# A nanobody against a putative quinol monooxygenase

The starting design is a nanobody (VHH) that sets all three CDR loops against a helical face of a putative quinol monooxygenase from Piscirickettsia.

Target: MGNTKNIDNNYCAVAPYFKIHSGKIDEFKGVCQGLVEKVKSEPNCLYYAFSFHDDEVHCREAFADAAAFLYHLDNVAELLDQALTIADLVKIEVHATVETIEELRPVLAKFHPKYFTFEGGILR

Starting design: EVQLVESGGGLVQAGGSLGLSCSASGLDDSPFFMGWYRQAPGKQREFVARIIIFGSTNYADTVKGRFTISRDNAKNTVYLQMNSLKPEDTAVYYCSSKLLGGDEYWGQGTLVTVSS

Every structure here is predicted, and every verdict on binding is computed from those structures rather than measured. Numbering is sequential along each chain.

In CDR1, D29 and S30 meet target K110, F32 touches target F111, and F33 lies over target A77, E78 and D81. CDR2 surrounds target D74, with R50 also reaching target E78 and F54 resting on target L73 and V107. In CDR3, K98, L100 and G101 converge on target D81.

## Loop contacts along the D74–L84 helix

Design 1 makes S56G in CDR2, where the serine lies against target D74 and hydrogen-bonds to it. The mutation is predicted to improve binding and enters the baseline. G56 only grazes D74, but binder R50 gains a hydrogen bond to the D74 backbone, so glycine may let the loop settle differently.

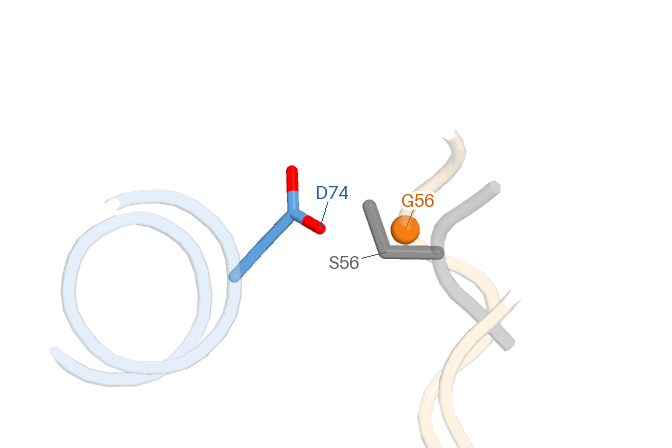
S56G beside target D74, with the old side chain gray, the new one orange and target residues blue. In every panel, a dashed line is a polar contact in that particular model; the text follows the consensus of the predictions, so the two can differ.

Design 2 is F33Y/L100A. F33 covers target A77, E78 and D81, while L100 nestles against target L80, D81, L84 and F111. The pair is predicted to be very damaging, and the nanobody cannot be placed reliably. Lost hydrophobic bulk at 100 is a plausible cause, though the added hydroxyl at 33 may contribute.

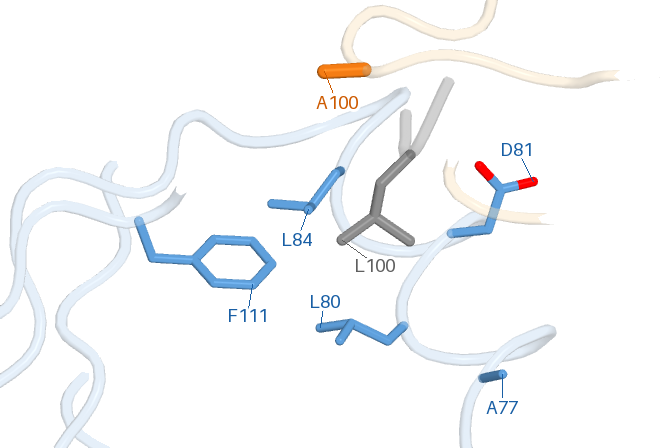
L100A laid onto the earlier pose, with target A77, L80, D81, L84 and F111.

Design 3, P31K/L100H, changes that same leucine and a CDR1 proline with no consistent target contact. The modelled interaction gets much weaker, with no dependable binding geometry. Histidine may be too polar for the leucine's patch, or losing proline may loosen CDR1.

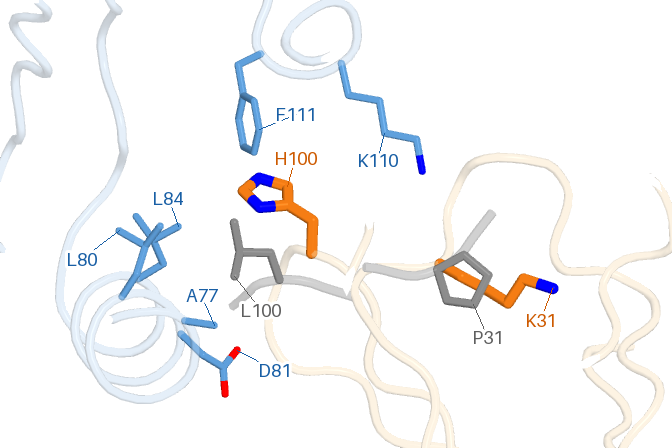
P31K/L100H laid onto the earlier pose, with target A77, L80, D81, L84, K110 and F111.

Design 4 applies G56R to the glycine that skims target D74. It is computed to be strongly unfavorable. No convincing complex forms, so contacts cannot explain the result, but placing a positive charge near an acidic residue is evidently not enough here.

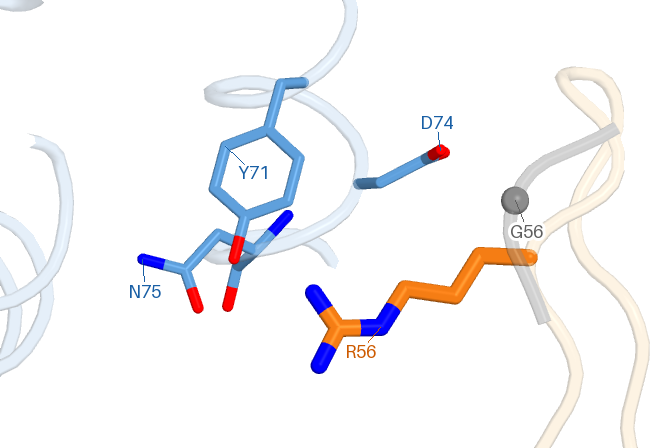
G56R with target Y71, D74 and N75.

Design 5 is S30N/F32L in CDR1. S30 makes a backbone hydrogen bond to target K110, and F32 now only brushes target A77 and F111. The pair is predicted to impair binding severely, leaving the nanobody's position uncertain. Either the small serine or the aromatic ring may help shape the loop.

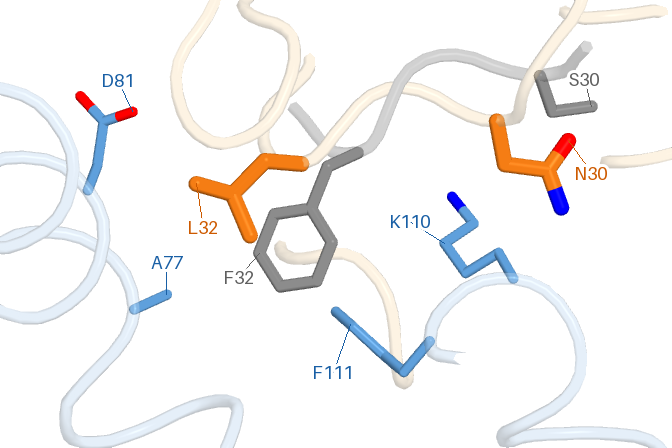
S30N/F32L with target A77, D81, K110 and F111.

Design 6, F54N/G101A, replaces the CDR2 ring on target L73 and V107 and the CDR3 glycine whose backbone bonds to target D81. The modelled interaction becomes far weaker, and no reliable arrangement emerges. Asparagine probably suits the nonpolar patch poorly, and alanine could crowd the backbone bond; the effects cannot be separated.

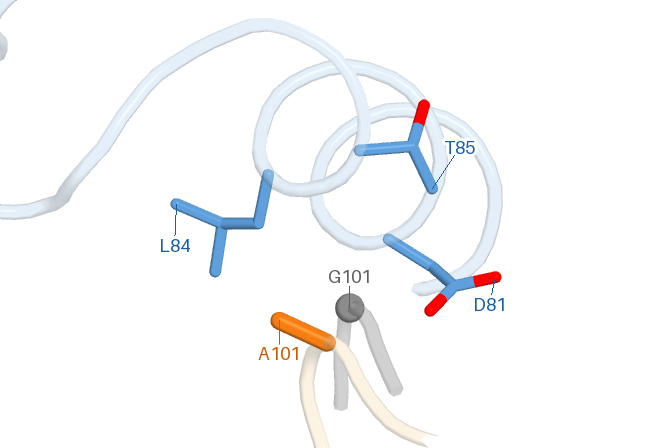
G101A laid onto the earlier pose, with target D81, L84 and T85.

Design 7 makes F32W/I53L. F32 lightly touches target A77 and F111, and I53 in CDR2 just reaches target K110. The pair is predicted to be tolerated, with no clear change, and is not carried forward. W32 contacts target A77 and L80 and hydrogen-bonds to the A77 backbone, while binder I52 also reaches A77. Binder R50 loses its salt bridge and hydrogen bond to target D74, which may cancel those gains.

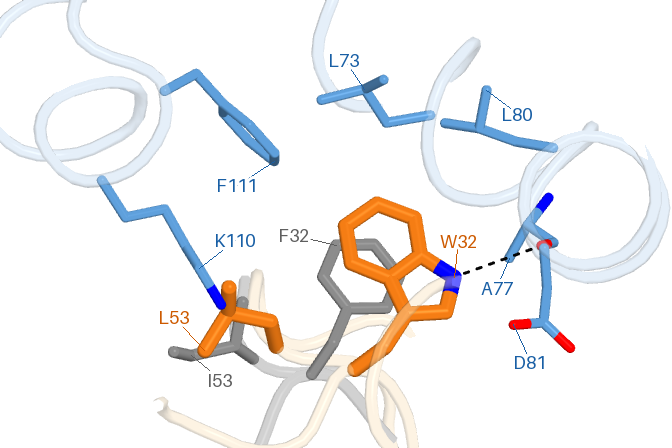
F32W/I53L with target L73, A77, L80, D81, K110 and F111.

## CDR2 and its neighbors around target D74

Design 8 introduces I52L at a CDR2 residue that leans on target D74. It is predicted to be highly damaging. The nanobody docks differently, with L52 against target D81 and T85, farther along the helix. Leucine's branching may fit the original site poorly, although it is the same size as isoleucine.

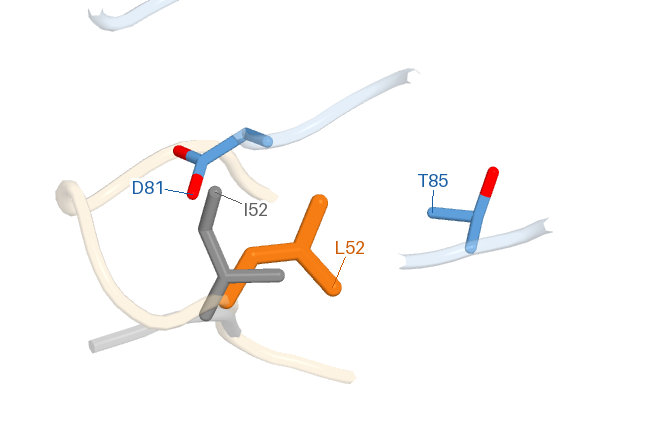
I52L with target D81 and T85, the old binder laid onto the new pose.

Design 9 is I52K/G56L; I52 rests on target D74 and G56 scarcely meets it. The pair is predicted to be advantageous, and both mutations join the baseline. K52 forms a salt bridge with target E78, bonds to the D74 backbone and lies along D74 and A77. L56 covers target Y71, D74 and N75, and the backbones of binder residues 53 and 56 bond to D74. Binder F32 settles onto target L73 and A77, while R50 releases D74 and K98 loses its packing against target D81. Charge pairing and broader packing probably outweigh these losses, but neither mutation can be credited alone.

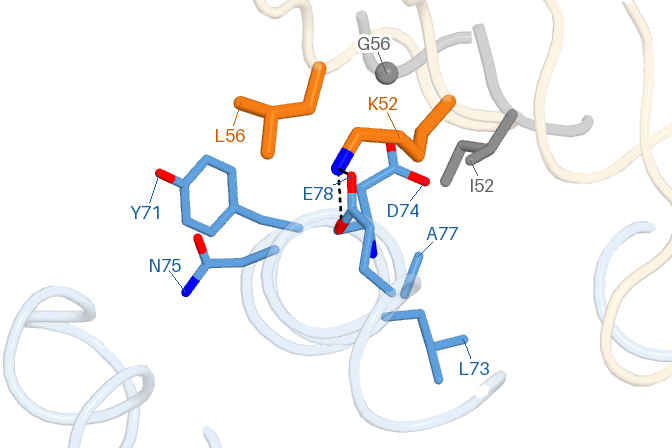
I52K/G56L with target Y71, L73, D74, N75, A77 and E78.

Design 10, F32L/F33W, changes both CDR1 rings. F32 contacts target L73, A77 and F111, and F33 contacts target A77, E78 and D81. The combination is computed to be very unfavorable. L32 meets only A77 and D81, W33 loses D81, and packing fades between binder D29 and target K110 and between binder L100 and D81. Shrinking one side chain while enlarging its neighbor may unseat the loop.

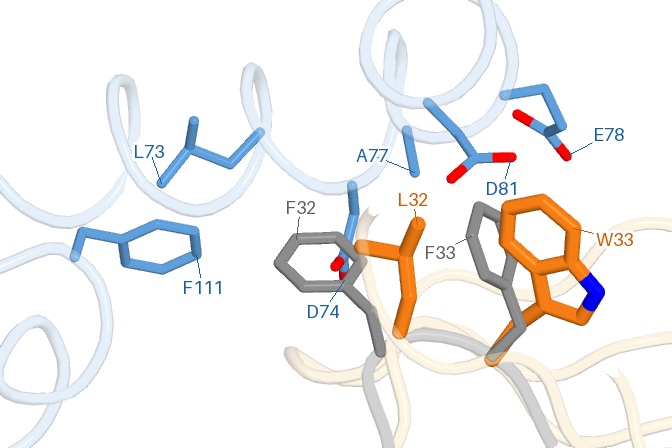
F32L/F33W with target L73, D74, A77, E78, D81 and F111.

Design 11 makes I53L/L99I. I53 bonds to target D74 through its backbone, and L99 in CDR3 grazes target D81. The modelled interaction gets stronger, and this becomes the baseline. Both positions keep their contacts; binder F32 gains contact with D74, and K52 leaves target A77. These shifts do not clearly explain the gain, which might reflect loop shape.

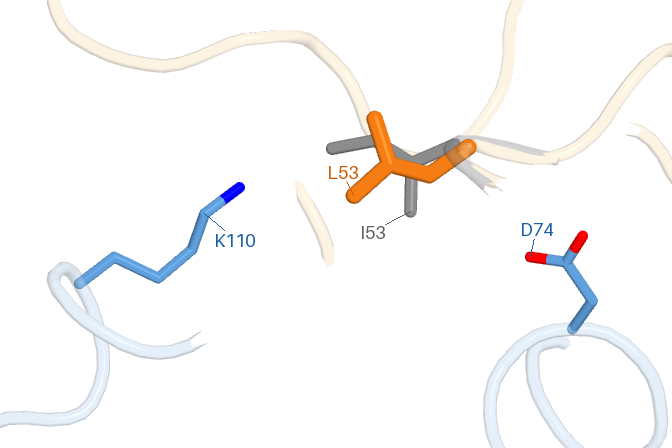
I53L with target D74 and K110.

## Charged contacts and hydrophobic patches

Design 12, K98N, replaces the CDR3 lysine that forms a salt bridge with target D81. It is predicted to impair binding greatly. N98 hardly reaches D81, suggesting that a short, neutral amide cannot stand in for lysine's reach and charge.

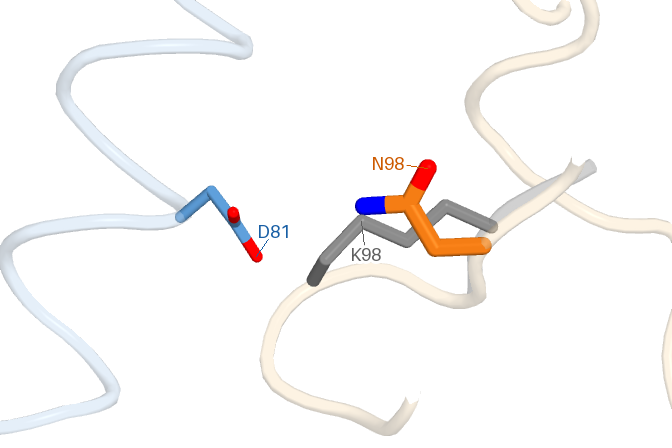
K98N with target D81.

Design 13 is F54K. The ring now spans target L70, L73, D74 and V107, and the residue's backbone bonds to D74. The modelled interaction gets much weaker. K54 keeps L70, D74 and the backbone bond but loses L73 and V107, while binder K52 adds packing against target E78. A slender, charged chain probably cannot cover this hydrophobic patch as a ring does.

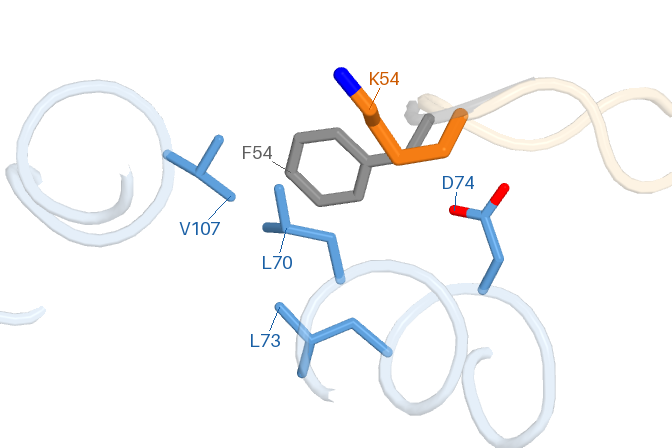
F54K with target L70, L73, D74 and V107.

Design 14 makes F32L alone, replacing a ring that lies against target L73, D74 and A77. The mutation is predicted to be strongly damaging. L32 retains only A77, and binder F33 loses its hold on target A77 and D81, although K52 regains A77. The ring at 32 thus seems both to fill space and to position its neighbor, consistent with the earlier tolerance of tryptophan.

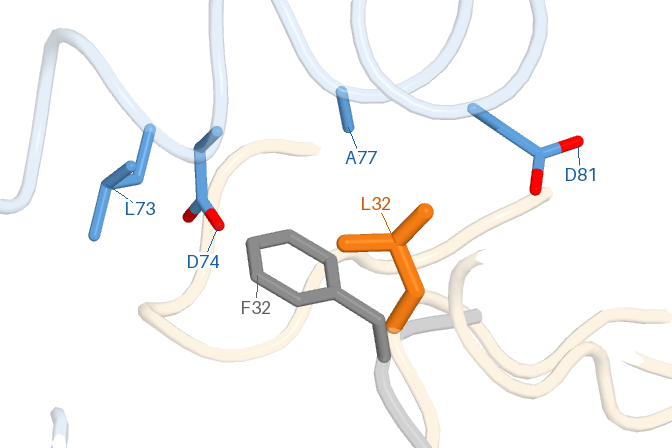
F32L with target L73, D74, A77 and D81.

Design 15 applies L56F to the leucine covering target Y71, D74 and N75. It is computed to be highly unfavorable. F56 keeps Y71, D74 and the backbone bond to D74, losing only N75. The rigid ring may follow the surface less well, though this small contact change hardly accounts for so large an effect.

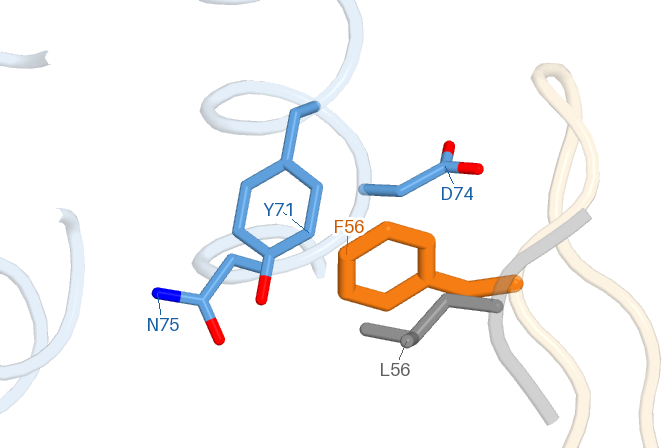
L56F with target Y71, D74 and N75.

Design 16 is N58R/K98R. N58 in CDR2 brushes target E78, and K98 pairs with target D81. The mutations are predicted to impair binding sharply. R98 preserves the salt bridge, whereas R58 finds no lasting partner. Binder F33 loses D81, while K52 and L100 pick up target A77. The bulkier R98 might displace F33, but R58 could equally be responsible.

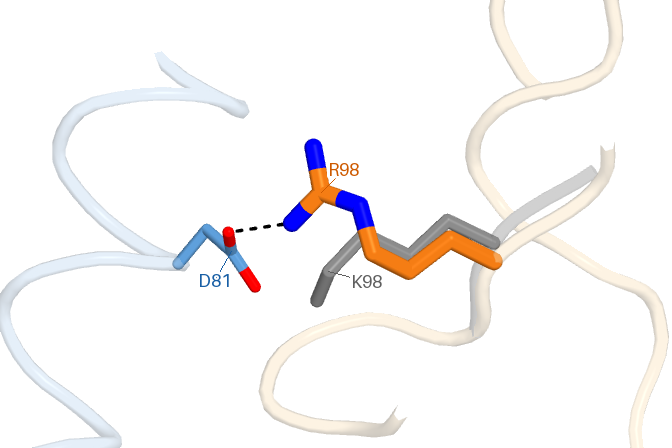
K98R with target D81.

Design 17 makes D29F in CDR1, where the aspartate rests against target K110 without its original salt bridge. The mutation is predicted to be tolerated, with essentially no change, and the baseline keeps D29. F29 also lies against K110, suggesting that this contact does not depend on charge.

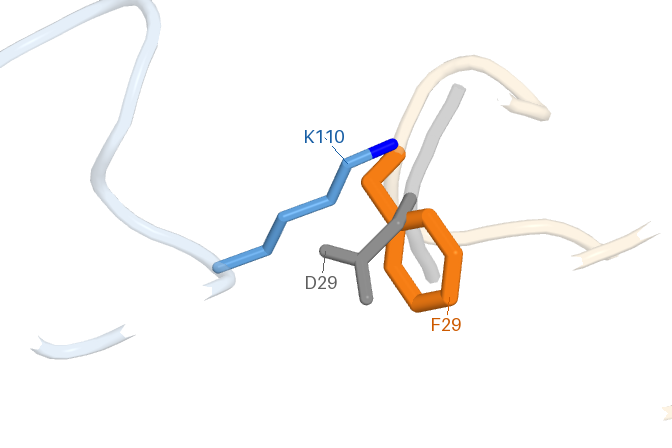
D29F with target K110.

Design 18, N58R/L100R, changes the asparagine near target E78 and the leucine on target L80, D81 and L84. The modelled interaction is far weaker, with no trustworthy placement of the nanobody. Arginine at 100 probably suits the target's leucines poorly despite the nearby acid, though N58R may share the cost.

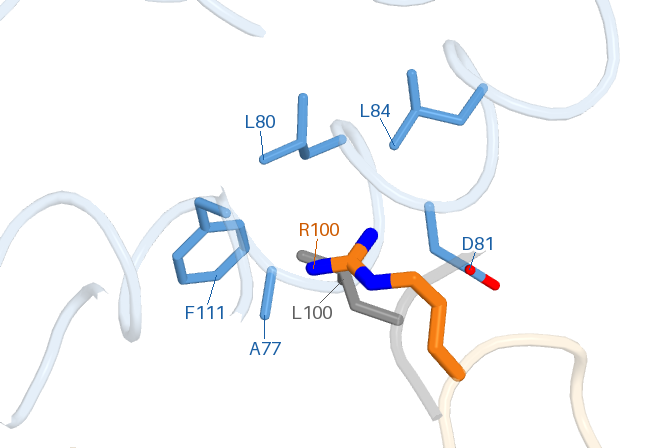
L100R laid onto the earlier pose, with target A77, L80, D81, L84 and F111.

## The whole interface

The best design overall is design 11, which is predicted to bind far better than the start. It carries I52K/I53L/S56L/L99I, with position 56 having passed through glycine.

Final design: EVQLVESGGGLVQAGGSLGLSCSASGLDDSPFFMGWYRQAPGKQREFVARIKLFGLTNYADTVKGRFTISRDNAKNTVYLQMNSLKPEDTAVYYCSSKILGGDEYWGQGTLVTVSS

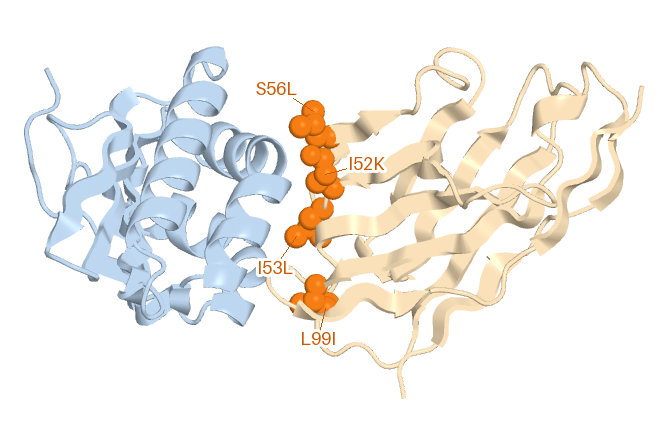
The final complex, with the target pale blue, the binder pale orange and side chains that differ from the start as orange spheres.

The predictions favor a binder that follows the target's acidic stripe of D74, E78 and D81 while covering the nonpolar surface beside it. Backbone hydrogen bonds from binder residues 53 to 56 hold D74, R50 and K52 pair with E78, and K98 and the G101 backbone hold D81. For packing, they favor an aromatic ring at 32 over target L73 and A77, phenylalanine at 54 over target L70, L73 and V107, and leucine at 56 against target Y71 and N75. Binder F33 and L100 also appear worth keeping, though each is changed only alongside another mutation. Position 29 accepts either an acid or a ring.

The predictions disfavor leucine at 32 or 52, polar or charged replacements at 54, arginine or phenylalanine at 56, and a short neutral residue at 98. With less certain attribution, they also disfavor small or polar residues at 100 and arginine at 58. Positive charge seems useful only where it reaches a target acid without disturbing the surrounding hydrophobic fit.